Scientist: The target is an anti-sigma factor antagonist from an unclassified Limnothrix: MVPMMYSPHVLELQGRCDTHSSADLRQQFEQLAQEVSATDTSAPVWLLDLSQVSSIDSSGLSAFIAGFKLARQQGGALLFCAPSDPVRMVFEIAQLDRVFPIYESQAAALAAWEQQTLEPTFNPLAA

The starting design is a 92-residue minibinder: SRSRIRRLLRRLLRKLKKYAKKNPNSPFNEEIEGYERQFERYLDRDPDDDLDGFDFDVFEDFADGDFDPYDEDRAFVYLAIFRNAFAFLEDQ

In silico complex, binder last:
Amino acid sequence: MVPMMYSPHVLELQGRCDTHSSADLRQQFEQLAQEVSATDTSAPVWLLDLSQVSSIDSSGLSAFIAGFKLARQQGGALLFCAPSDPVRMVFEIAQLDRVFPIYESQAAALAAWEQQTLEPTFNPLAA
Amino acid sequence: SRSRIRRLLRRLLRKLKKYAKKNPNSPFNEEIEGYERQFERYLDRDPDDDLDGFDFDVFEDFADGDFDPYDEDRAFVYLAIFRNAFAFLEDQ
Repeated sequence: MVPMMYSPHVLELQGRCDTHSSADLRQQFEQLAQEVSATDTSAPVWLLDLSQVSSIDSSGLSAFIAGFKLARQQGGALLFCAPSDPVRMVFEIAQLDRVFPIYESQAAALAAWEQQTLEPTFNPLAA
Repeated sequence: SRSRIRRLLRRLLRKLKKYAKKNPNSPFNEEIEGYERQFERYLDRDPDDDLDGFDFDVFEDFADGDFDPYDEDRAFVYLAIFRNAFAFLEDQ
């Protein structure tokens, strides 16, 4: 069996990112991490598409942080794209706009990844 | 309004203090204790001024959810929001 060398795994979220949906999202991240470990694949890239997300609360934001940390623990990355203005404001006030790689679209995120250029960045969650 | 930001800050601080009690070795605890002291001094000398320019509608739900006091990621979020809202309150 040939190990999967990865194109990014895209998660398209919808609606409110609150307590219920964040539990589902955490479970999806855990499943993705188990697949990476089981196949011993290199550096996974996960992409959250936020274009259909109307709002986010503290439980949803906590889930994003958990997924970000989990992807990095696998040697990979969690990318975000297309946040609405309300969601973008949440990132800014939580100071996660300086941490999360955020793009205007899936295409922009994938282009940046394919050029092997993620913004050379702080890793404030590594502290 | 000033009363809404104070109410938000009190709710966040209550959750952060519960986190600090349950996680005595957390690197956040020095910052949490510092803000507890600063916020208490602010309440003692604070005039009732209008606080235009801070968008509270975005933050009204942040402190309403169930809080696991061992959830470091949630504590990080609460601390970041406290930090920004308190800085805004002091910048009058």

Where do they meet?

Colleague: Binder helices 3 and 4 cover a hydrophobic patch that includes target L61, I65, M89, V90, I93 and A94, along with polar D57, S58, S59, S62 and K69. The structures are predicted, and every binding outcome is computed from them rather than measured.

Scientist: Binder loop residue D71 grazes target R26 and S62. True or false: D71Y would cost some predicted binding.

Colleague: True, so the starting design remains the parent sequence, the one we build on. The variant cannot be placed reliably. Perhaps the acid suits target R26 better than a bulky, neutral ring does.

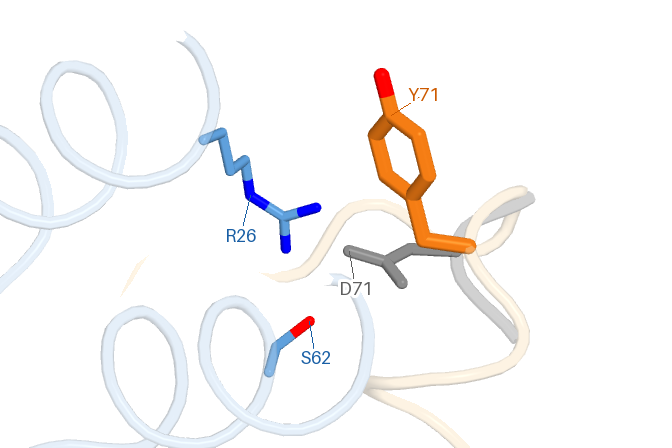
D71Y overlaid on the parent's pose near target R26 and S62, with the old side chain gray, the new one orange and target residues blue. Dashes in these pictures mark polar contacts in a single prediction; some don't hold up in repeat predictions, and the text doesn't count them.

Scientist: Binder V58 brushes target M89 and V90, F59 rests on target I93, and E72 grazes target K69. Does V58L+F59T+E72L gain or lose affinity?

Colleague: It loses predicted affinity and is dropped. Its placement is uncertain. Threonine may cover target I93 poorly, but the mutations' effects cannot be separated.

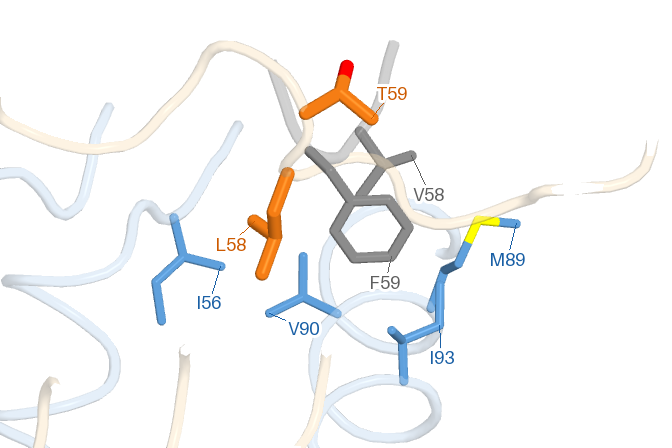
V58L and F59T overlaid on the parent's pose near target I56, M89, V90 and I93.

Scientist: F59Y+F62K+F76I changes F59 again. Binder F62 touches target D57, S58 and V90, and F76 meets target I65, L96 and L125. Is this favourable or unfavourable for binding?

Colleague: Unfavourable in the prediction, with no dependable binding geometry, so the parent sequence stands. A charge beside hydrophobic target V90 could be costly, as could losing aromatic surface.

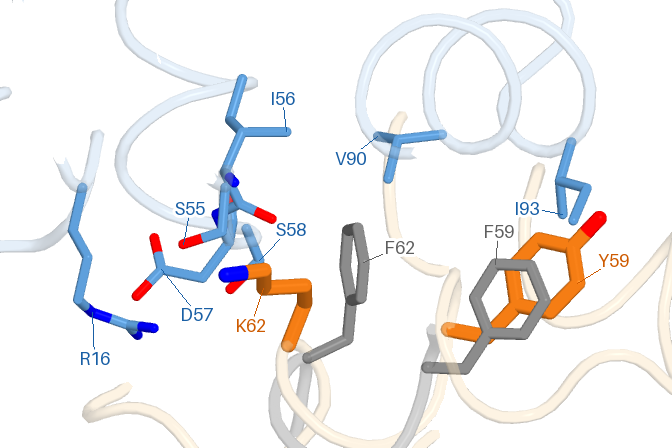
F62K and F59Y overlaid on the parent's pose near target D57, S58, V90 and I93.

Scientist: In helix 4, binder R74 lies against target S58 and S59, and N84 against target I93. Binder E60 has no lasting contact. True or false: E60Q+R74Q+N84K would cost some binding.

Colleague: False; it gains predicted binding and becomes the parent sequence. Q74 skims target S58, S59 and S62, K84 keeps target I93, and Q60 stays clear. Binder F62 loses its backbone hydrogen bond to target S58, and F76 loosens from target I65. These contacts don't explain the gain.

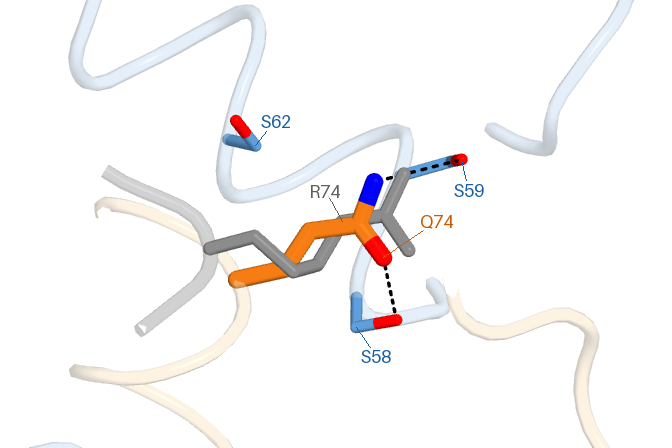
R74Q beside target S58, S59 and S62.

Scientist: Binder V58 now meets target I93, A80 sits on target A94, F76 grazes target I65, A94 and L96, and D61 lacks a steady partner. Tell me whether V58A+D61I+F76Y+A80M gains or loses affinity.

Colleague: It gains predicted affinity and is carried forward. M80 keeps target A94 and adds a backbone hydrogen bond to Q95, I61 reaches target D57, and A58 and Y76 make only light contact. Target I93 trades binder K84 for F62. The hydrophobic surfaces may fit better, though no single mutation earns the credit.

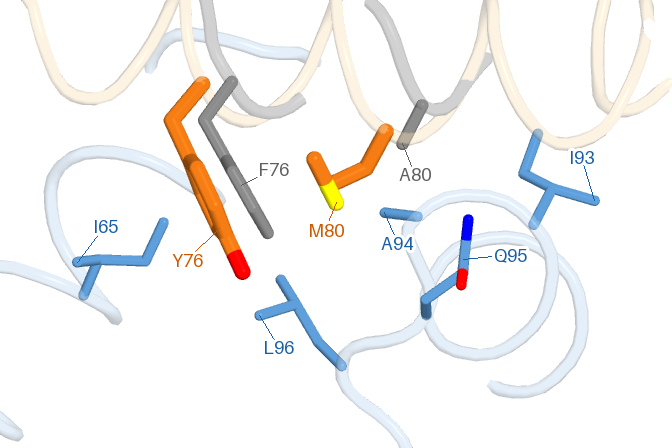
A80M and F76Y with target I65, A94, Q95 and L96.

Scientist: Binder A58 only brushes target M89 and I93. State whether A58L is favourable or unfavourable.

Colleague: Neither; it looks neutral in the prediction, so alanine stays. Leucine presses against both residues, but binder D55 loses target M89 and I61 loses target D57, plausibly cancelling the benefit.

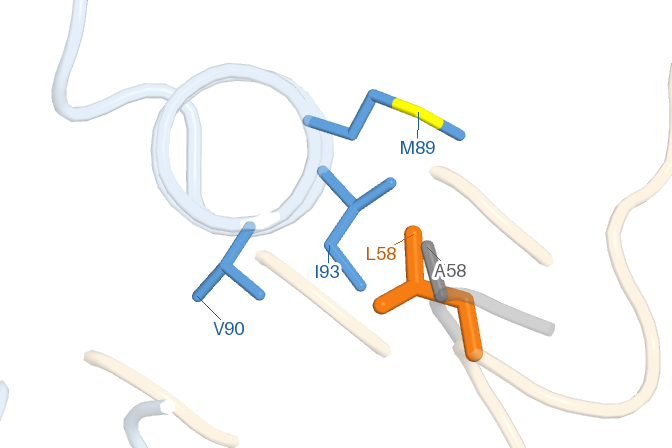
A58L beside target M89, V90 and I93.

Scientist: Binder D55, in helix 3, leans on target M89. True or false: D55S would weaken binding.

Colleague: False; predicted binding improves, and serine is kept. It still touches target M89, while binder Q74 settles against target S62 and I61 leaves target D57. A small, neutral side chain probably suits the greasy methionine better than a charge does.

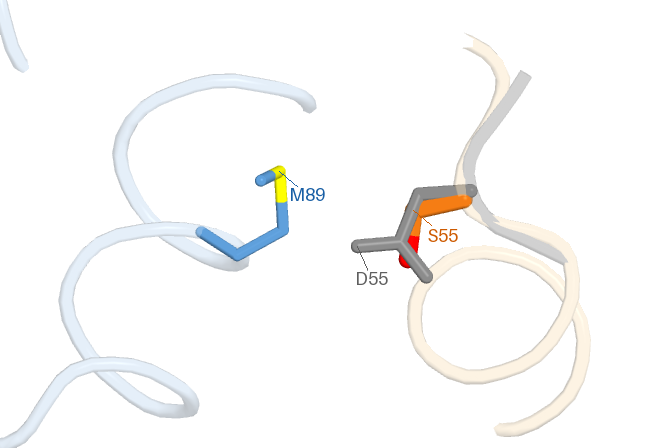
D55S beside target M89.

Scientist: Binder F62 now spans target D57, S58, L61, V90 and I93. Binder D73 touches target S62 and I65 and salt-bridges K69, while R83 grazes target Q95. Does F62H+D73L+R83H gain or lose affinity?

Colleague: It loses a great deal of predicted affinity and is discarded. No trustworthy arrangement emerges. Histidine brings polarity to a hydrophobic patch, and leucine cannot pair with target K69; either could contribute.

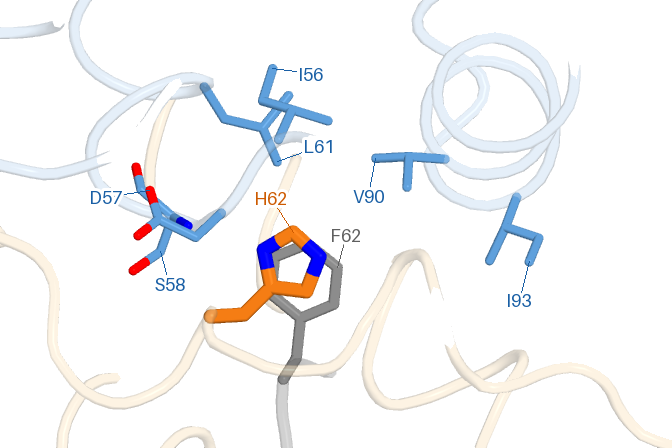
F62H among target D57, S58, L61, V90 and I93.

Scientist: F62V+D73N+I81T replaces that same F62 and D73, plus binder I81, which rests on target I93 and A94. Favourable or unfavourable?

Colleague: Favourable, as computed, making this the parent sequence. V62 touches target V90 and forms a backbone-to-backbone hydrogen bond with target S58. N73 keeps target S62 and I65 and hydrogen-bonds K69, while T81 retains target I93. Binder D66 gains hydrogen bonds to target T19 and S59, though A58 and Q74 lose some packing. The smaller valine may let the neighbouring loop settle closer, but its effect isn't isolated.

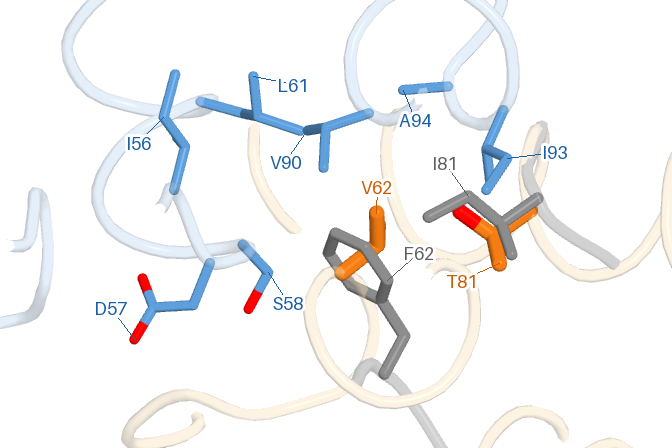
F62V and I81T with target S58, L61, V90, I93 and A94.

Scientist: The binder's own D57, in helix 3, has no persistent target contact. True or false: D57T would cost some binding.

Colleague: False; modelled binding improves, and the mutation is kept. Threonine also stays off the target, but binder F54 now meets target M89. The benefit may be indirect, through helix positioning or reduced negative charge.

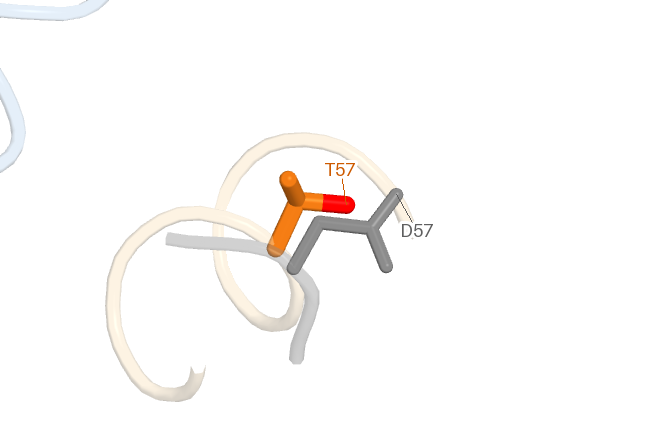
Binder D57T, with no target residue close enough to draw.

Scientist: Binder D64 lacks a steady partner, loop residue G65 skims target D57, S58 and S59, and N73 hydrogen-bonds target K69. Tell me whether D64G+G65A+N73D gains or loses affinity.

Colleague: It loses predicted affinity, so the parent sequence stands. A65 presses on target D57 and S58, and D73 salt-bridges target K69, but binder D66 loses target T19 and F54 loses target M89. The added methyl might displace the loop.

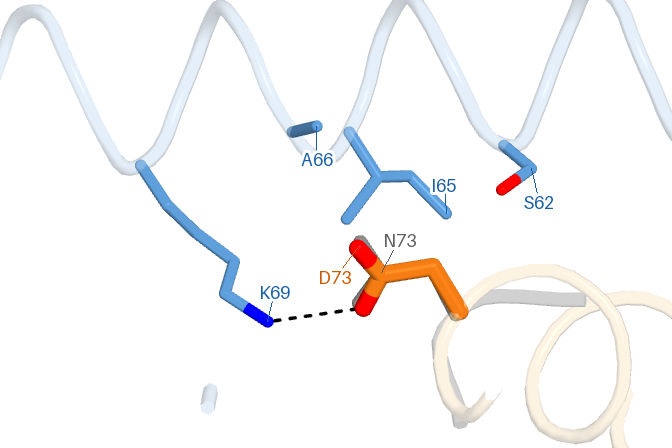
N73D with target S62, I65, A66 and K69.

Scientist: D44R+F56S+N73D changes N73 alongside binder D44 and F56, neither in steady contact with the target. Is it favourable or unfavourable?

Colleague: Unfavourable by prediction, and it is set aside. Again the salt bridge to target K69 forms while binder F54 loses target M89. N73D is a shared suspect, although removing F56 could also disturb the binder's own packing.

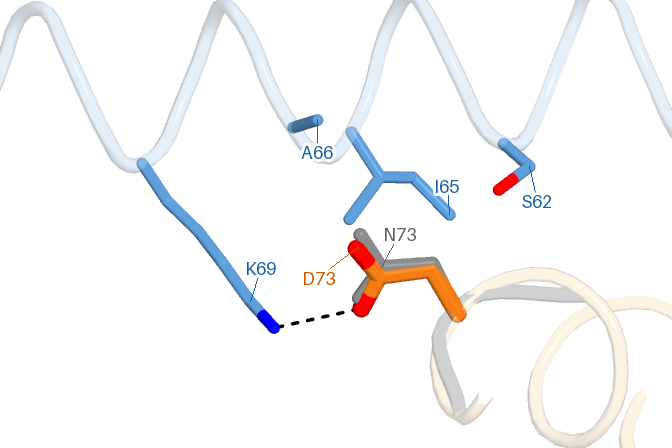
N73D near target S62, I65, A66 and K69.

Scientist: Take D64G alone, off the interface at the end of binder helix 3. True or false: it would cost some binding.

Colleague: False; predicted binding is retained, and the parent sequence keeps D64. Glycine makes no lasting contact either. That points to G65A, N73D or the combination as the source of the earlier loss.

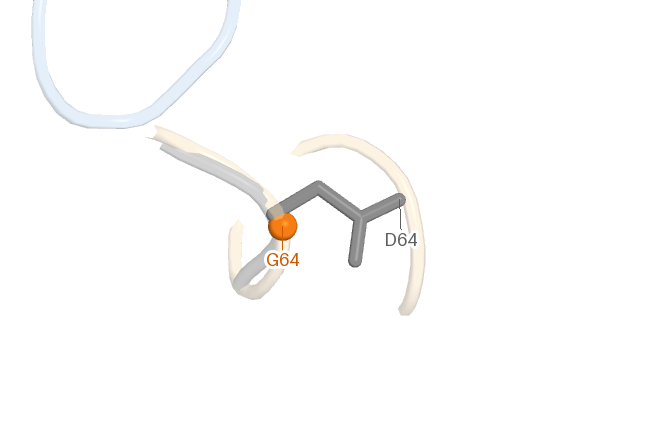
D64G, with no target residue near enough to show.

Scientist: Binder L12, in helix 1, has no steady contact with the target. Does L12A gain or lose affinity?

Colleague: It loses modelled affinity, so leucine stays. A12 is also off the interface, yet binder F54, F59 and V62 lose target M89, I93 and V90 respectively, while A58 and I61 pick up target V90. Leucine may support the core that positions helix 3.

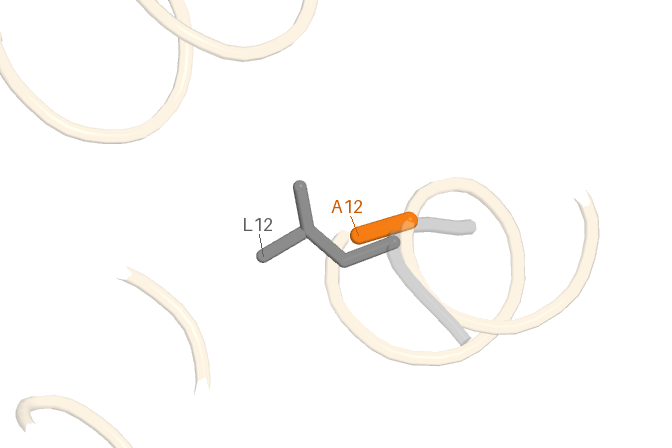
L12A, with no target residue within drawing range.

Scientist: Binder F59 lies against target I93. State whether F59Y is favourable or unfavourable.

Colleague: Neither; it is predicted to be neutral, and F59 stays. Tyrosine keeps the contact, and binder K84 adds one with target E92. Either ring seems adequate, suggesting that F62K or F76I drove the earlier loss, albeit in a different parent sequence.

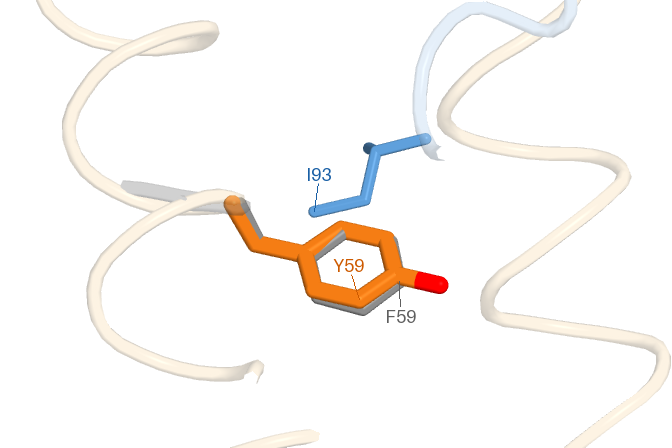
F59Y beside target I93.

Scientist: Binder D66 hydrogen-bonds target T19 and S59, and D71 now salt-bridges target R26 and hydrogen-bonds S62. Binder N73 and Q74 bond to target K69 and S58 respectively. True or false: D66E+D71E+N73R+Q74M would cost binding.

Colleague: True, predicted binding falls sharply, and the variant is dropped. It has no reliable placement. Longer acids may spoil the loop's geometry, arginine may repel target K69, and methionine cannot reproduce glutamine's hydrogen bonding.

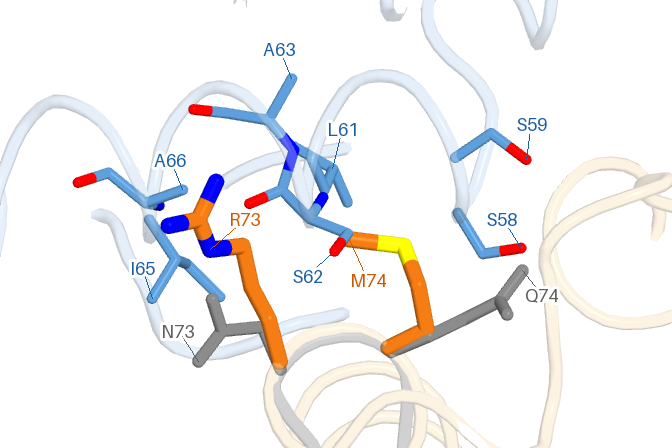
N73R and Q74M overlaid on the parent's pose near target S58, S59, S62 and I65.

Scientist: Which design comes out best?

Colleague: The one carrying D55S+D57T+V58A+E60Q+D61I+F62V+D73N+R74Q+F76Y+A80M+I81T+N84K. Its interface is confidently modelled, and its predicted binding is far better than the starting design's: SRSRIRRLLRRLLRKLKKYAKKNPNSPFNEEIEGYERQFERYLDRDPDDDLDGFSFTAFQIVADGDFDPYDENQAYVYLMTFRKAFAFLEDQ

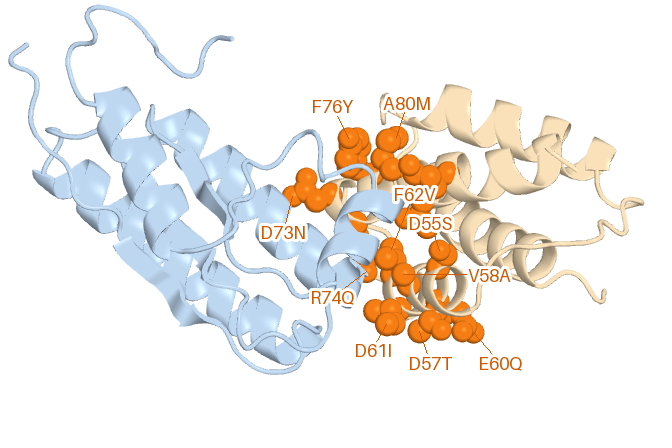
The final complex, with the target pale blue, the binder pale orange and side chains that differ from the start as orange spheres.

Scientist: What does this target want from a binder?

Colleague: The predictions favour hydrophobic cover for target L61, M89, V90, I93 and A94, supplied by binder F54, A58, F59, V62, V77 and M80. Alanine suffices at 58, either phenylalanine or tyrosine serves at 59, and small, neutral residues beat aspartate at binder 55 and 57.

They also favour well-placed polar partners: binder D66 for target T19 and S59, D71 for target R26 and S62, N73 for target K69, and Q74 and Y78 for target S58.

They disfavour trimming binder L12 to alanine, even though it lies off the interface. On the weaker evidence of combined mutations, they also argue against lysine or histidine at 62, leucine or arginine at 73, and enlarging the loop residues at 65, 66 and 71. An added contact or salt bridge is not expected to help if it comes at the expense of those already in place.